Minibinder design review: Anaeromyxobacter 3-dehydroquinate dehydratase

The target was 3-dehydroquinate dehydratase from Anaeromyxobacter.

Target sequence: MILLVNGPNLNLLGEREPEIYGSDTLDDVERSVRETCAGYGLEVAAFQSNSEGAILDFLQEHRREAQGVILNPGALTHTSRALPDCLRALPCPTIEVHISNIHAREPWRHESFVAPAAAGQIVGLGVAGYHYAALHLCALLAAHAARKPAARHAPTAPPGAAAGGEPELEPAEAVPVDANARGDYEP

Starting binder sequence: SRRARREVENVLAAIFPDSSEDAAEERIRAGERGENADLGREAERNPELYNTATIRFFFDDGTVVTARFAWPKDGSAPPRLVEFTIEPR

Here is the predicted structure of the unmutated complex.
Amino acid sequence: MILLVNGPNLNLLGEREPEIYGSDTLDDVERSVRETCAGYGLEVAAFQSNSEGAILDFLQEHRREAQGVILNPGALTHTSRALPDCLRALPCPTIEVHISNIHAREPWRHESFVAPAAAGQIVGLGVAGYHYAALHLCALLAAHAARKPAARHAPTAPPGAAAGGEPELEPAEAVPVDANARGDYEP
Amino acid sequence: SRRARREVENVLAAIFPDSSEDAAEERIRAGERGENADLGREAERNPELYNTATIRFFFDDGTVVTARFAWPKDGSAPPRLVEFTIEPR
Repeated sequence: MILLVNGPNLNLLGEREPEIYGSDTLDDVERSVRETCAGYGLEVAAFQSNSEGAILDFLQEHRREAQGVILNPGALTHTSRALPDCLRALPCPTIEVHISNIHAREPWRHESFVAPAAAGQIVGLGVAGYHYAALHLCALLAAHAARKPAARHAPTAPPGAAAGGEPELEPAEAVPVDANARGDYEP
Repeated sequence: SRRARREVENVLAAIFPDSSEDAAEERIRAGERGENADLGREAERNPELYNTATIRFFFDDGTVVTARFAWPKDGSAPPRLVEFTIEPR
């Protein structure tokens, strides 16, 4: 199960500042991530909240089922110390995503409290960044499965998956990561 | 590591839709050589004219892969890889 988590104001995606964030909605993002993950036989649990506490509760509730997290923390990127602690307690990697390039914005947006607890950060690629985060998580999980002696089967790609017939070898390695990413935040 | 590079190649292939394995590998080598570094500097100096993006992936062995992209806001050119580094943390 992949957790797709969006922080404050991301429920307004597609409505505000389309010249910066585009016209895609959060439902469009969720559909794209579900399609990518379905190609690897992975389910998605999606959640958006303006509340830090609700996001923490969602992550903790799913901590045993979570195989990866795609997180756009919104403004919490620059203010929350509770999020990185929560992410470190999860048994799975997190990819931090921002629609805009937070590193090309105001200096206060350059620092992410989440990045040190993340396995990666993708900024400035628009809503496609969520798709790329999903691809990376799927590759990490395939790499982990290939290391296990008892599990030799690659995930079966469903019809319409971009990555048909997977190689049995050389998936990307799993990560926990530590990073000092700096960037501008934008909802 | 070689696995870190390959994993980033998979994501780069999705970003650049004309992607054979050879094309993704050549883009990485070109980025490592700094082939588009002038575009990267121009984009940094002119944020009103260019889009920029960054991917950073962190691996268990302490490896950090960084890929940076730049392209004109006016749509005259597609994204180009302007920096690619693989460094120990």

All structures and binding changes below were computed for each variant, and none was measured.

1. With binder Ile15 to Val and Ile55 to His, predicted association with the target deteriorated sharply. Ile15, in the first helix, had rested against target Tyr132, and Ile55, in the first strand, against target Ile122 and Leu125. The variant could not be placed reliably on the target. A polar ring probably suited that greasy patch poorly, but the two swaps could not be separated here, and both were dropped.

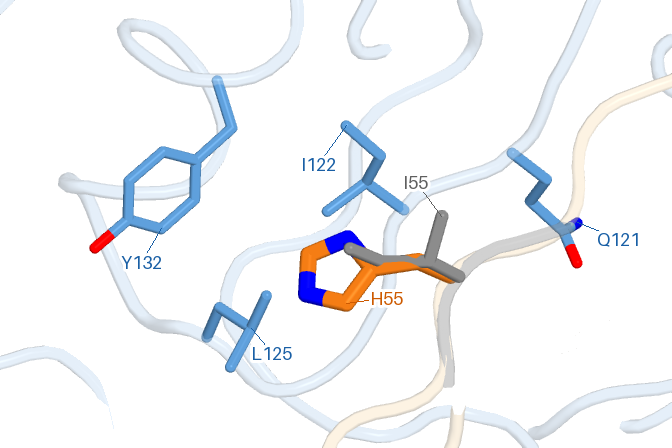
Ile55 to His, with the variant laid onto the earlier pose near target Gln121, Ile122, Leu125 and Tyr132; in the close-ups the old side chain is gray, the new one orange and the target's residues blue. Here and below, any dashes link polar atoms that lie close in one sampled model; the discussion ignores those that don't recur across predictions.

2. The thing to know about binder Ser19 to Asp was that it strengthened the predicted interaction. Neither residue made a lasting target contact from this loop position, so although the binder shifted on the target, the contacts did not explain the gain. This variant became the parent sequence.

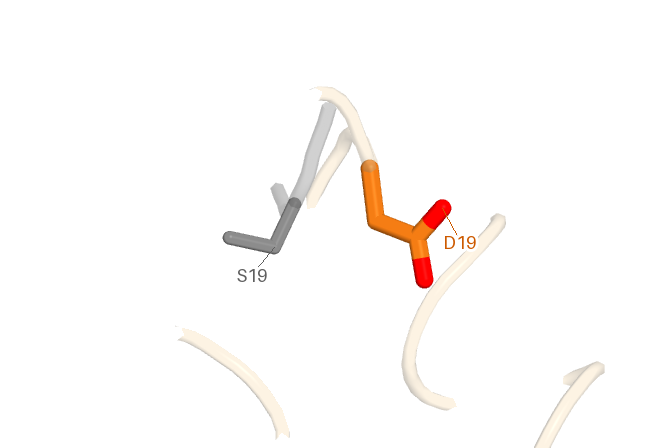
Ser19 to Asp, with the old binder laid onto the new pose and no target residue near enough to draw.

3. Relative to the parent sequence, binder Phe57 to Val strongly disfavored complex formation in the model. From the first strand, Phe57 had touched both Ile122 on a target strand and His136 on a target helix. Valine kept only His136, the binder moved, and its Phe59 came away from that same histidine. The small side chain was probably unable to span the gap between strand and helix, and Phe57 stayed.

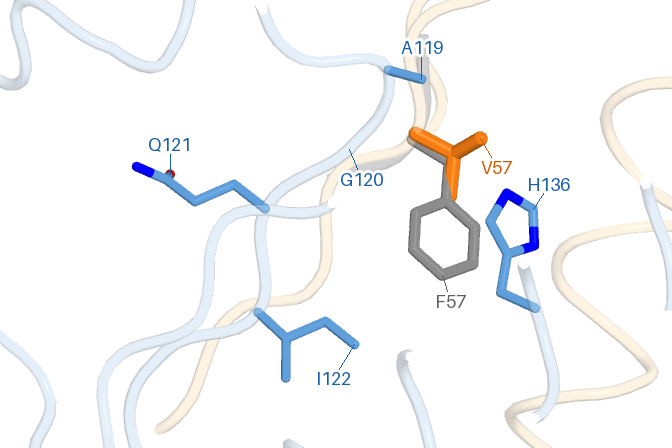
Phe57 to Val, shown with target Ala119, Gly120, Gln121, Ile122 and His136.

4. The binder bearing Arg6 to Glu and Ile15 to Val was predicted to stick about as well as the parent sequence. Position 6, in the first helix, had no stable target contact with either charge. Val15 still lay against target Tyr132, and a change in pose brought binder Phe69 onto target Leu125. The tolerance of valine here cast suspicion on His55 in variant 1. Neither swap was kept.

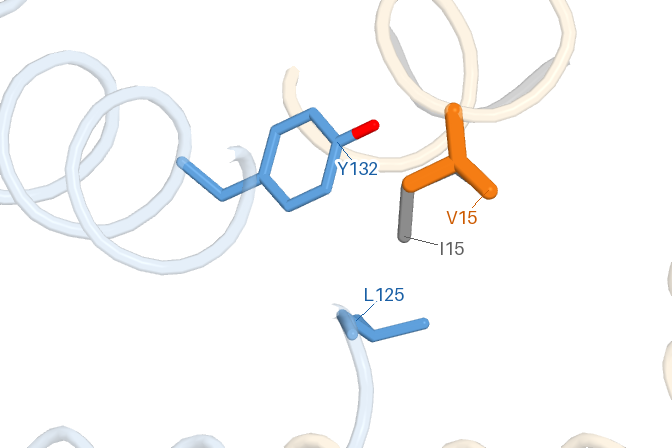
Ile15 to Val, shown with target Leu125 and Tyr132.

5. Against the target, the variant with binder Ile15 to Trp and Trp71 to Leu performed far worse than the parent sequence in the prediction. Trp15 packed against target Leu125 and Tyr132 and hydrogen-bonded to the tyrosine, while Leu71, in the second strand, lost the tryptophan's light touch on target Gly124 and Leu125. In the altered pose, binder Phe58 gained target Gln121, but binder Val11, Phe57 and Phe59 lost target Tyr132, Ile122 and His136, respectively. The bulky Trp15 may have levered these apart, though Leu71 could have contributed. Both swaps were discarded.

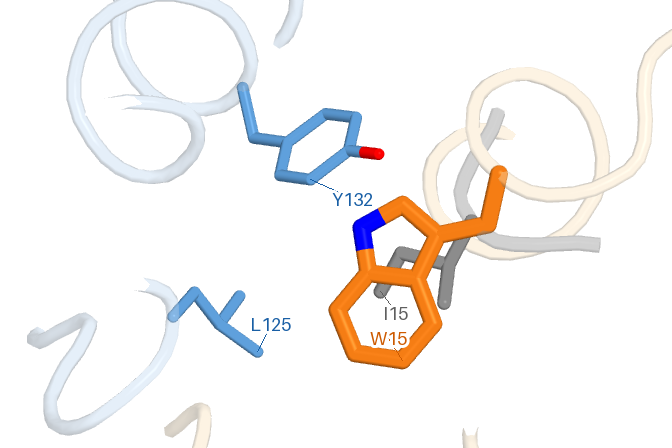
Ile15 to Trp, shown with target Leu125 and Tyr132.

6. When binder Arg3 to Ile and Thr54 to Val were made, binding was expected to be comparable. Neither residue at position 3, early in the first helix, held a steady target contact in this comparison. Val54 preserved the first strand's backbone hydrogen bond to target Val123 and added packing against it. Threonine and valine are both branched residues suited to strands, which may explain the tolerance. The parent sequence was unchanged.

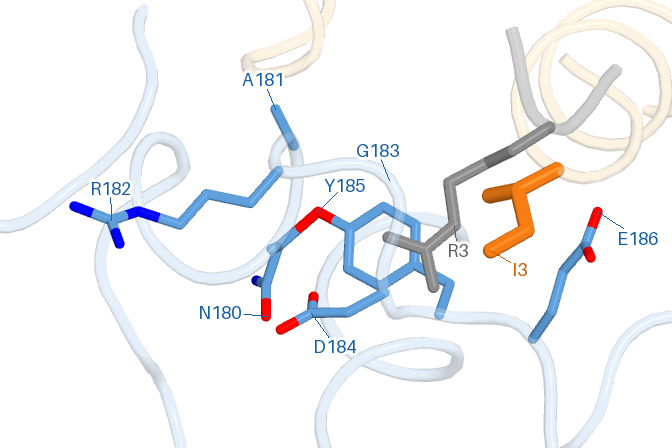
Arg3 to Ile, shown with the target stretch from Asn180 to Glu186.

7. With binder Phe57 to Trp and Phe69 to Gly, modelled association fell steeply. Trp57 only grazed target Ala119, Gly120 and His136, where phenylalanine had sat firmly on Ile122 and His136. Gly69, in the second strand, gave up a faint contact with target Leu125. The binder shifted, bringing its Ile15 onto Leu125 but pulling its Val11 off target Tyr132 and its Phe59 off His136. An oversized ring, a strand loosened by glycine, or both could have been responsible. Neither swap was retained.

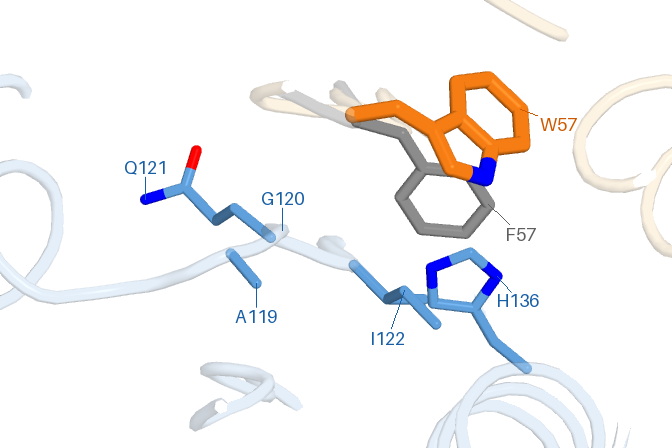
Phe57 to Trp, shown with target Ala119, Gly120, Gln121, Ile122 and His136.

8. The main point about binder Ala14 to Gly and Ile15 to Val was that together they weakened the predicted interaction. Both helix positions had packed against target Tyr132. In the new pose Val15 still did, while Gly14 made a backbone hydrogen bond to it instead. Glycine was the likelier cause, since it removes a methyl group and tends to destabilize helices, but it was not tested alone. The pair was set aside.

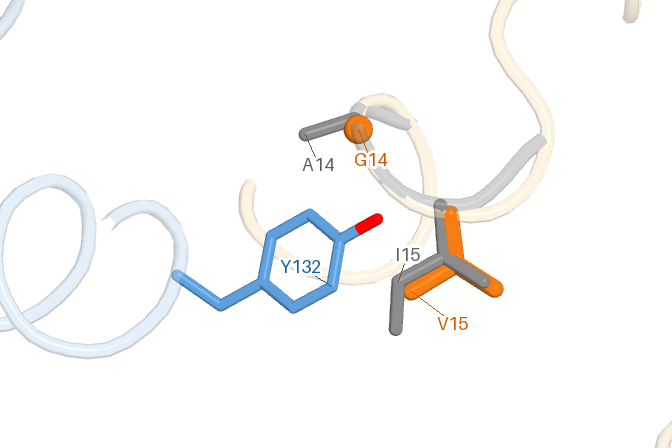
Ala14 to Gly and Ile15 to Val beside target Tyr132, with the old binder laid onto the new pose.

9. Compared with the parent sequence, binder Ala14 to Gly with Phe57 to Leu seemed to disfavor complex formation heavily in the model. The pose changed, and Gly14 merely brushed target Tyr132 and Leu135. Leu57 held target His136 but lost Ile122. Packing had thinned on both the binder's helix and its strand, so either swap could have mattered, and neither went forward.

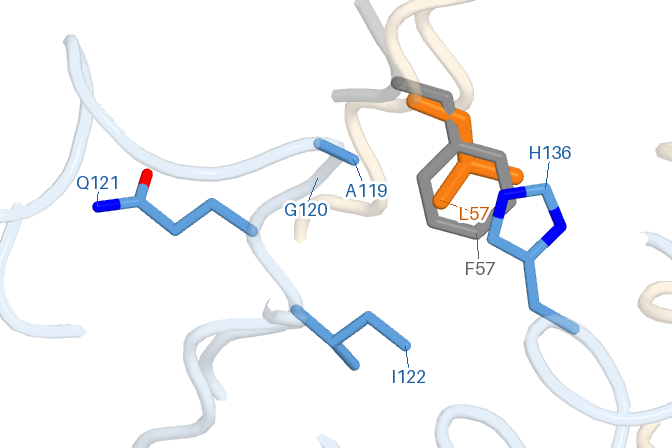
Phe57 to Leu, shown with target Ala119, Gly120, Gln121, Ile122 and His136.

10. The binder bearing Phe57 to Leu alone was predicted to stick worse than the parent sequence. Again the pose moved, and leucine reached target His136 but not Ile122. Hydrophobic character was apparently insufficient without the length and flat face of phenylalanine. The loss was milder than in variant 9, suggesting that Gly14 had added to the damage there. Phe57 was kept.

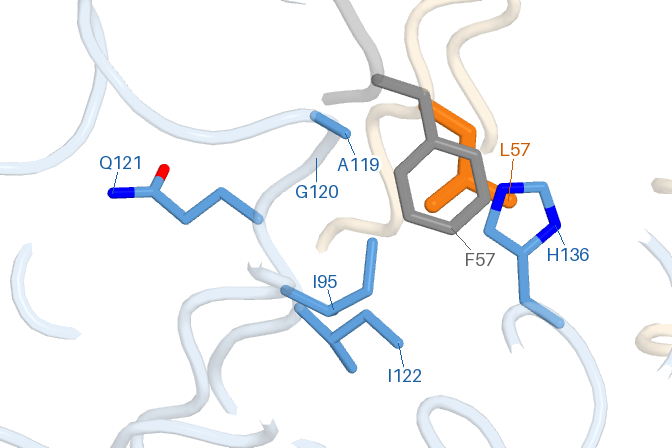
Phe57 to Leu, shown with target Ile95, Ala119, Gly120, Gln121, Ile122 and His136.

11. Against the target, the variant with binder Glu7 to Leu and Arg56 to Gln performed better than the parent sequence in the prediction. Glu7, in the first helix, had only skimmed target His136, Ala139 and Leu140, whereas Leu7 packed against Ala139. Gln56 maintained the strand's backbone hydrogen bond to target Gln121, and neighboring binder Phe57 gained target Ile95. Leucine plausibly suited this largely nonpolar helix surface better than a carboxylate, but neither swap could be credited alone. Both joined Asp19 in the new parent sequence.

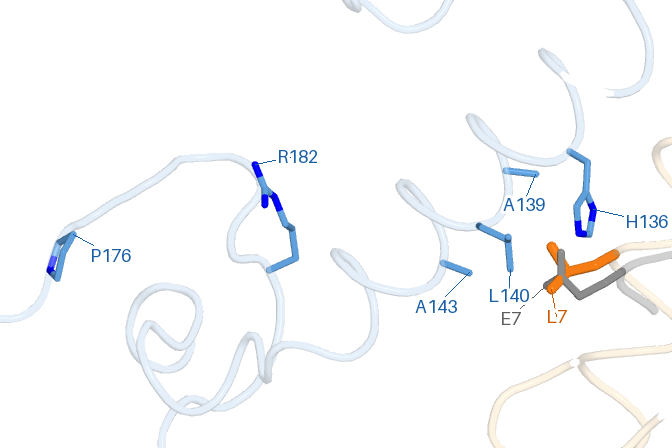
Glu7 to Leu, shown with target His136, Ala139, Leu140, Ala143, Pro176 and Arg182.

12. When binder Ile15 to Val was made by itself, binding was expected to remain about the same. As in variant 4, valine stayed against target Tyr132, and a shifted pose put binder Phe69 on target Leu125. The extra carbon of isoleucine appeared dispensable, but removing it offered no advantage, so Ile15 remained.

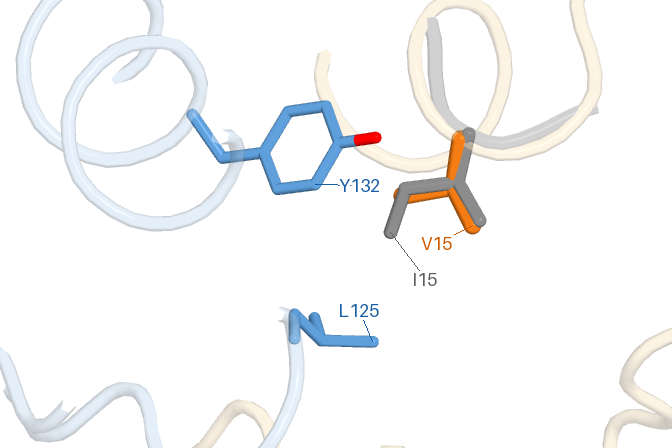
Ile15 to Val, shown with target Leu125 and Tyr132.

13. With binder Phe59 to Tyr, predicted association seemed to hold. This first-strand residue had packed against target His136 and Leu140, and tyrosine retained only His136 as the binder moved. A ring of similar size against the histidine may have been enough. The swap was not adopted.

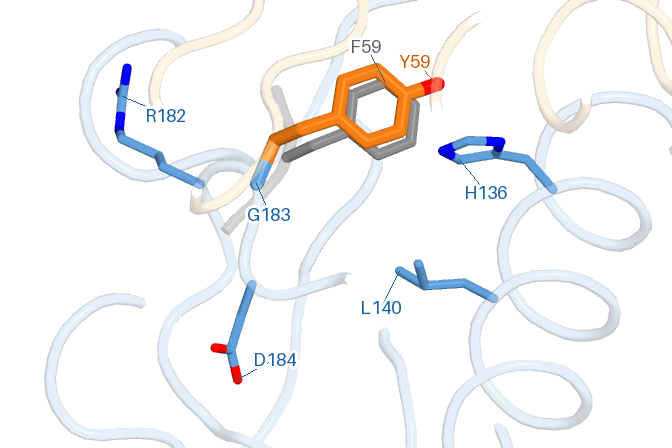
Phe59 to Tyr, shown with target His136, Leu140, Arg182, Gly183 and Asp184.

14. The thing to note about binder Phe57 to Tyr was that it weakened the computed interaction. Tyrosine kept the contacts with target Ile95 and His136, but the pose changed and Ile122 was lost. The hydroxyl that had been tolerated at position 59 probably found too little room, or too nonpolar a setting, here. The parent sequence stood.

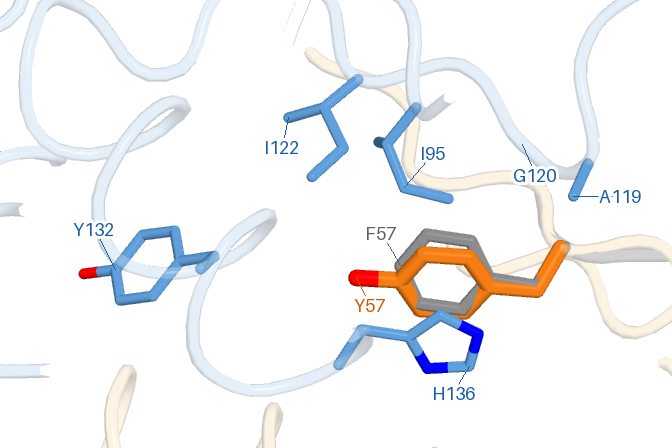
Phe57 to Tyr, with the old binder laid onto the new pose among target Ile95, Ala119, Gly120, Ile122, Tyr132 and His136.

15. Relative to the parent sequence, binder Ile15 to Ala with Phe59 to Trp greatly disfavored predicted complex formation. Ala15 no longer reached target Tyr132, and Trp59 kept target His136 but not Leu140. The binder's helix settled differently: its Leu7 traded target Ala139 for Tyr132, and its Val11 left His136 and gained target Leu125. Binder Phe57 picked up target Gly120, and binder Arg3 moved away from the like charge of target Arg147. Too little bulk at 15 or too much at 59 may have upset the fit. Both swaps were dropped.

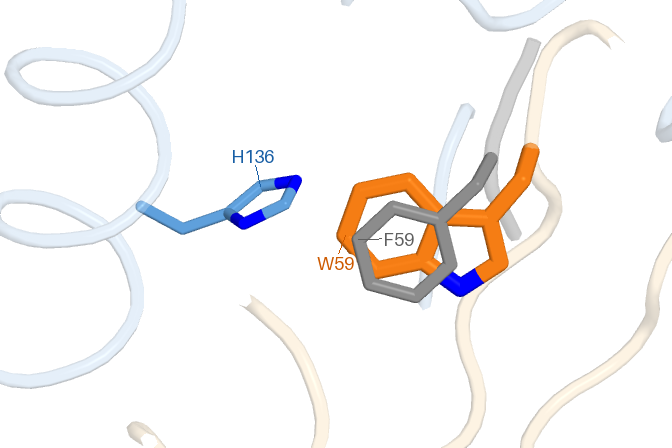
Phe59 to Trp beside target His136, with the old binder laid onto the new pose.

16. The binder bearing Ile55 to Lys was predicted to stick far worse than the parent sequence. Isoleucine had nestled against target Ile122 and Leu125, and with lysine no dependable pose emerged. Burying a charge against those hydrocarbon side chains would probably be costly. Together with variant 1, this suggested that the site needed a nonpolar residue, and Ile55 stayed.

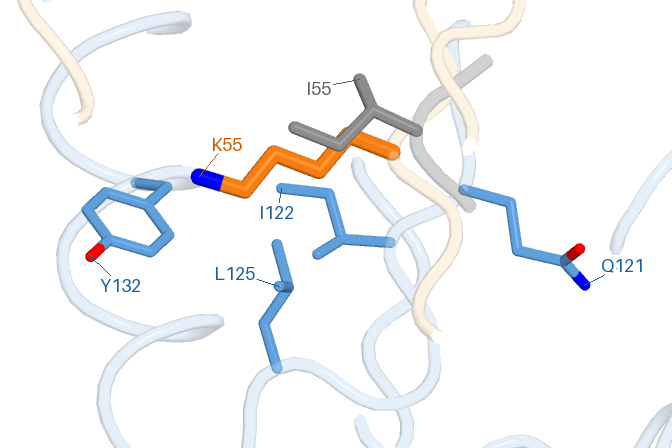
Ile55 to Lys, with the variant laid onto the earlier pose near target Gln121, Ile122, Leu125 and Tyr132.

17. Against the target, the variant with binder Asn10 to Asp and Phe57 to Trp performed worse than the parent sequence in the model. Asn10, in the first helix, had lightly touched target Leu135 and Ala139, and Asp10 brushed only Ala139. In a shifted pose, Trp57 packed against target His136 and hydrogen-bonded to it, but lost Ile95 and Ile122. The new bond may have been a poor trade for that packing, though the added charge at 10 could also have hurt. Neither swap was kept.

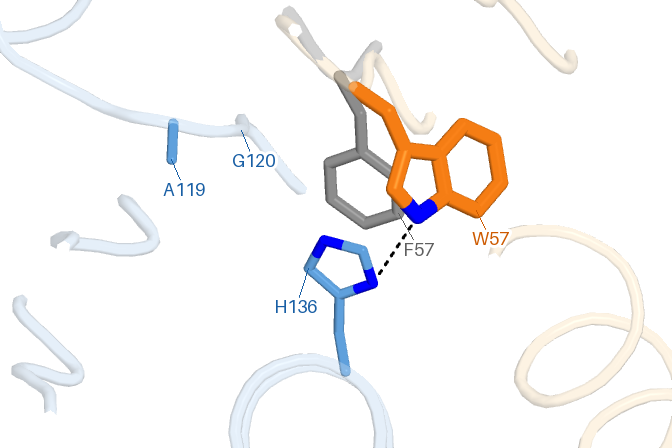
Phe57 to Trp, shown with target Ala119, Gly120 and His136.

The best design overall was variant 11, which carried Ser19 to Asp, Glu7 to Leu and Arg56 to Gln. Its interface was modelled with confidence, and its predicted binding was far better than that of the starting design.

Final binder sequence: SRRARRLVENVLAAIFPDDSEDAAEERIRAGERGENADLGREAERNPELYNTATIQFFFDDGTVVTARFAWPKDGSAPPRLVEFTIEPR

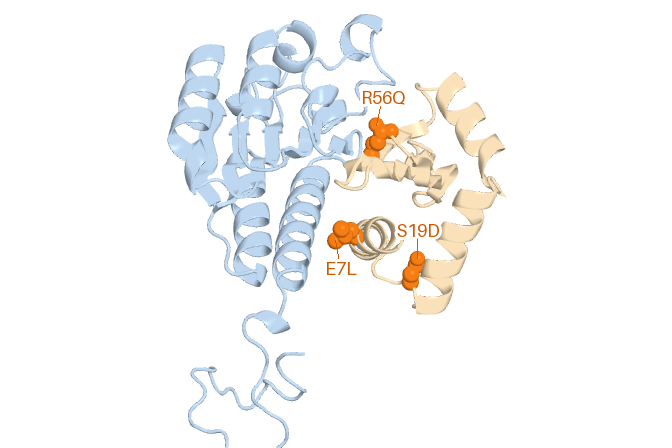
The whole final complex, with the target in pale blue, the binder in pale orange and the side chains that differ from the start as orange spheres.

The predictions favored a binder that paired a strand with the target's strand and laid a helix against the target's helix. Binder residues 54, 56 and 58 made backbone hydrogen bonds to target Val123, Gln121 and Ala119, and binder Thr52 bonded to target Asn101. Those backbone bonds survived side-chain swaps at 54 and 56.

The most demanding side chains lay between those strand positions. The model favored nonpolar Ile55 against target Ile122 and Leu125, and phenylalanine at 57 against target Ile95, Ile122 and His136. Every replacement at 57, whether smaller, larger or more polar, lost Ile122 and came with poorer predicted binding. Position 59 accepted phenylalanine or tyrosine against target His136.

On the binder's helix, the predictions favored small to medium nonpolar residues: Val11, Ala14 and isoleucine or valine at 15 around target Tyr132, and Leu7 against target Ala139, the last tested only with Gln56. Asp19 was also favored, for no visible reason. They argued against polar or charged residues at 55 and, on evidence from paired swaps only, against glycine at 14, alanine or tryptophan at 15 and tryptophan at 59. New hydrogen bonds did not rescue any variant that gave up this nonpolar packing.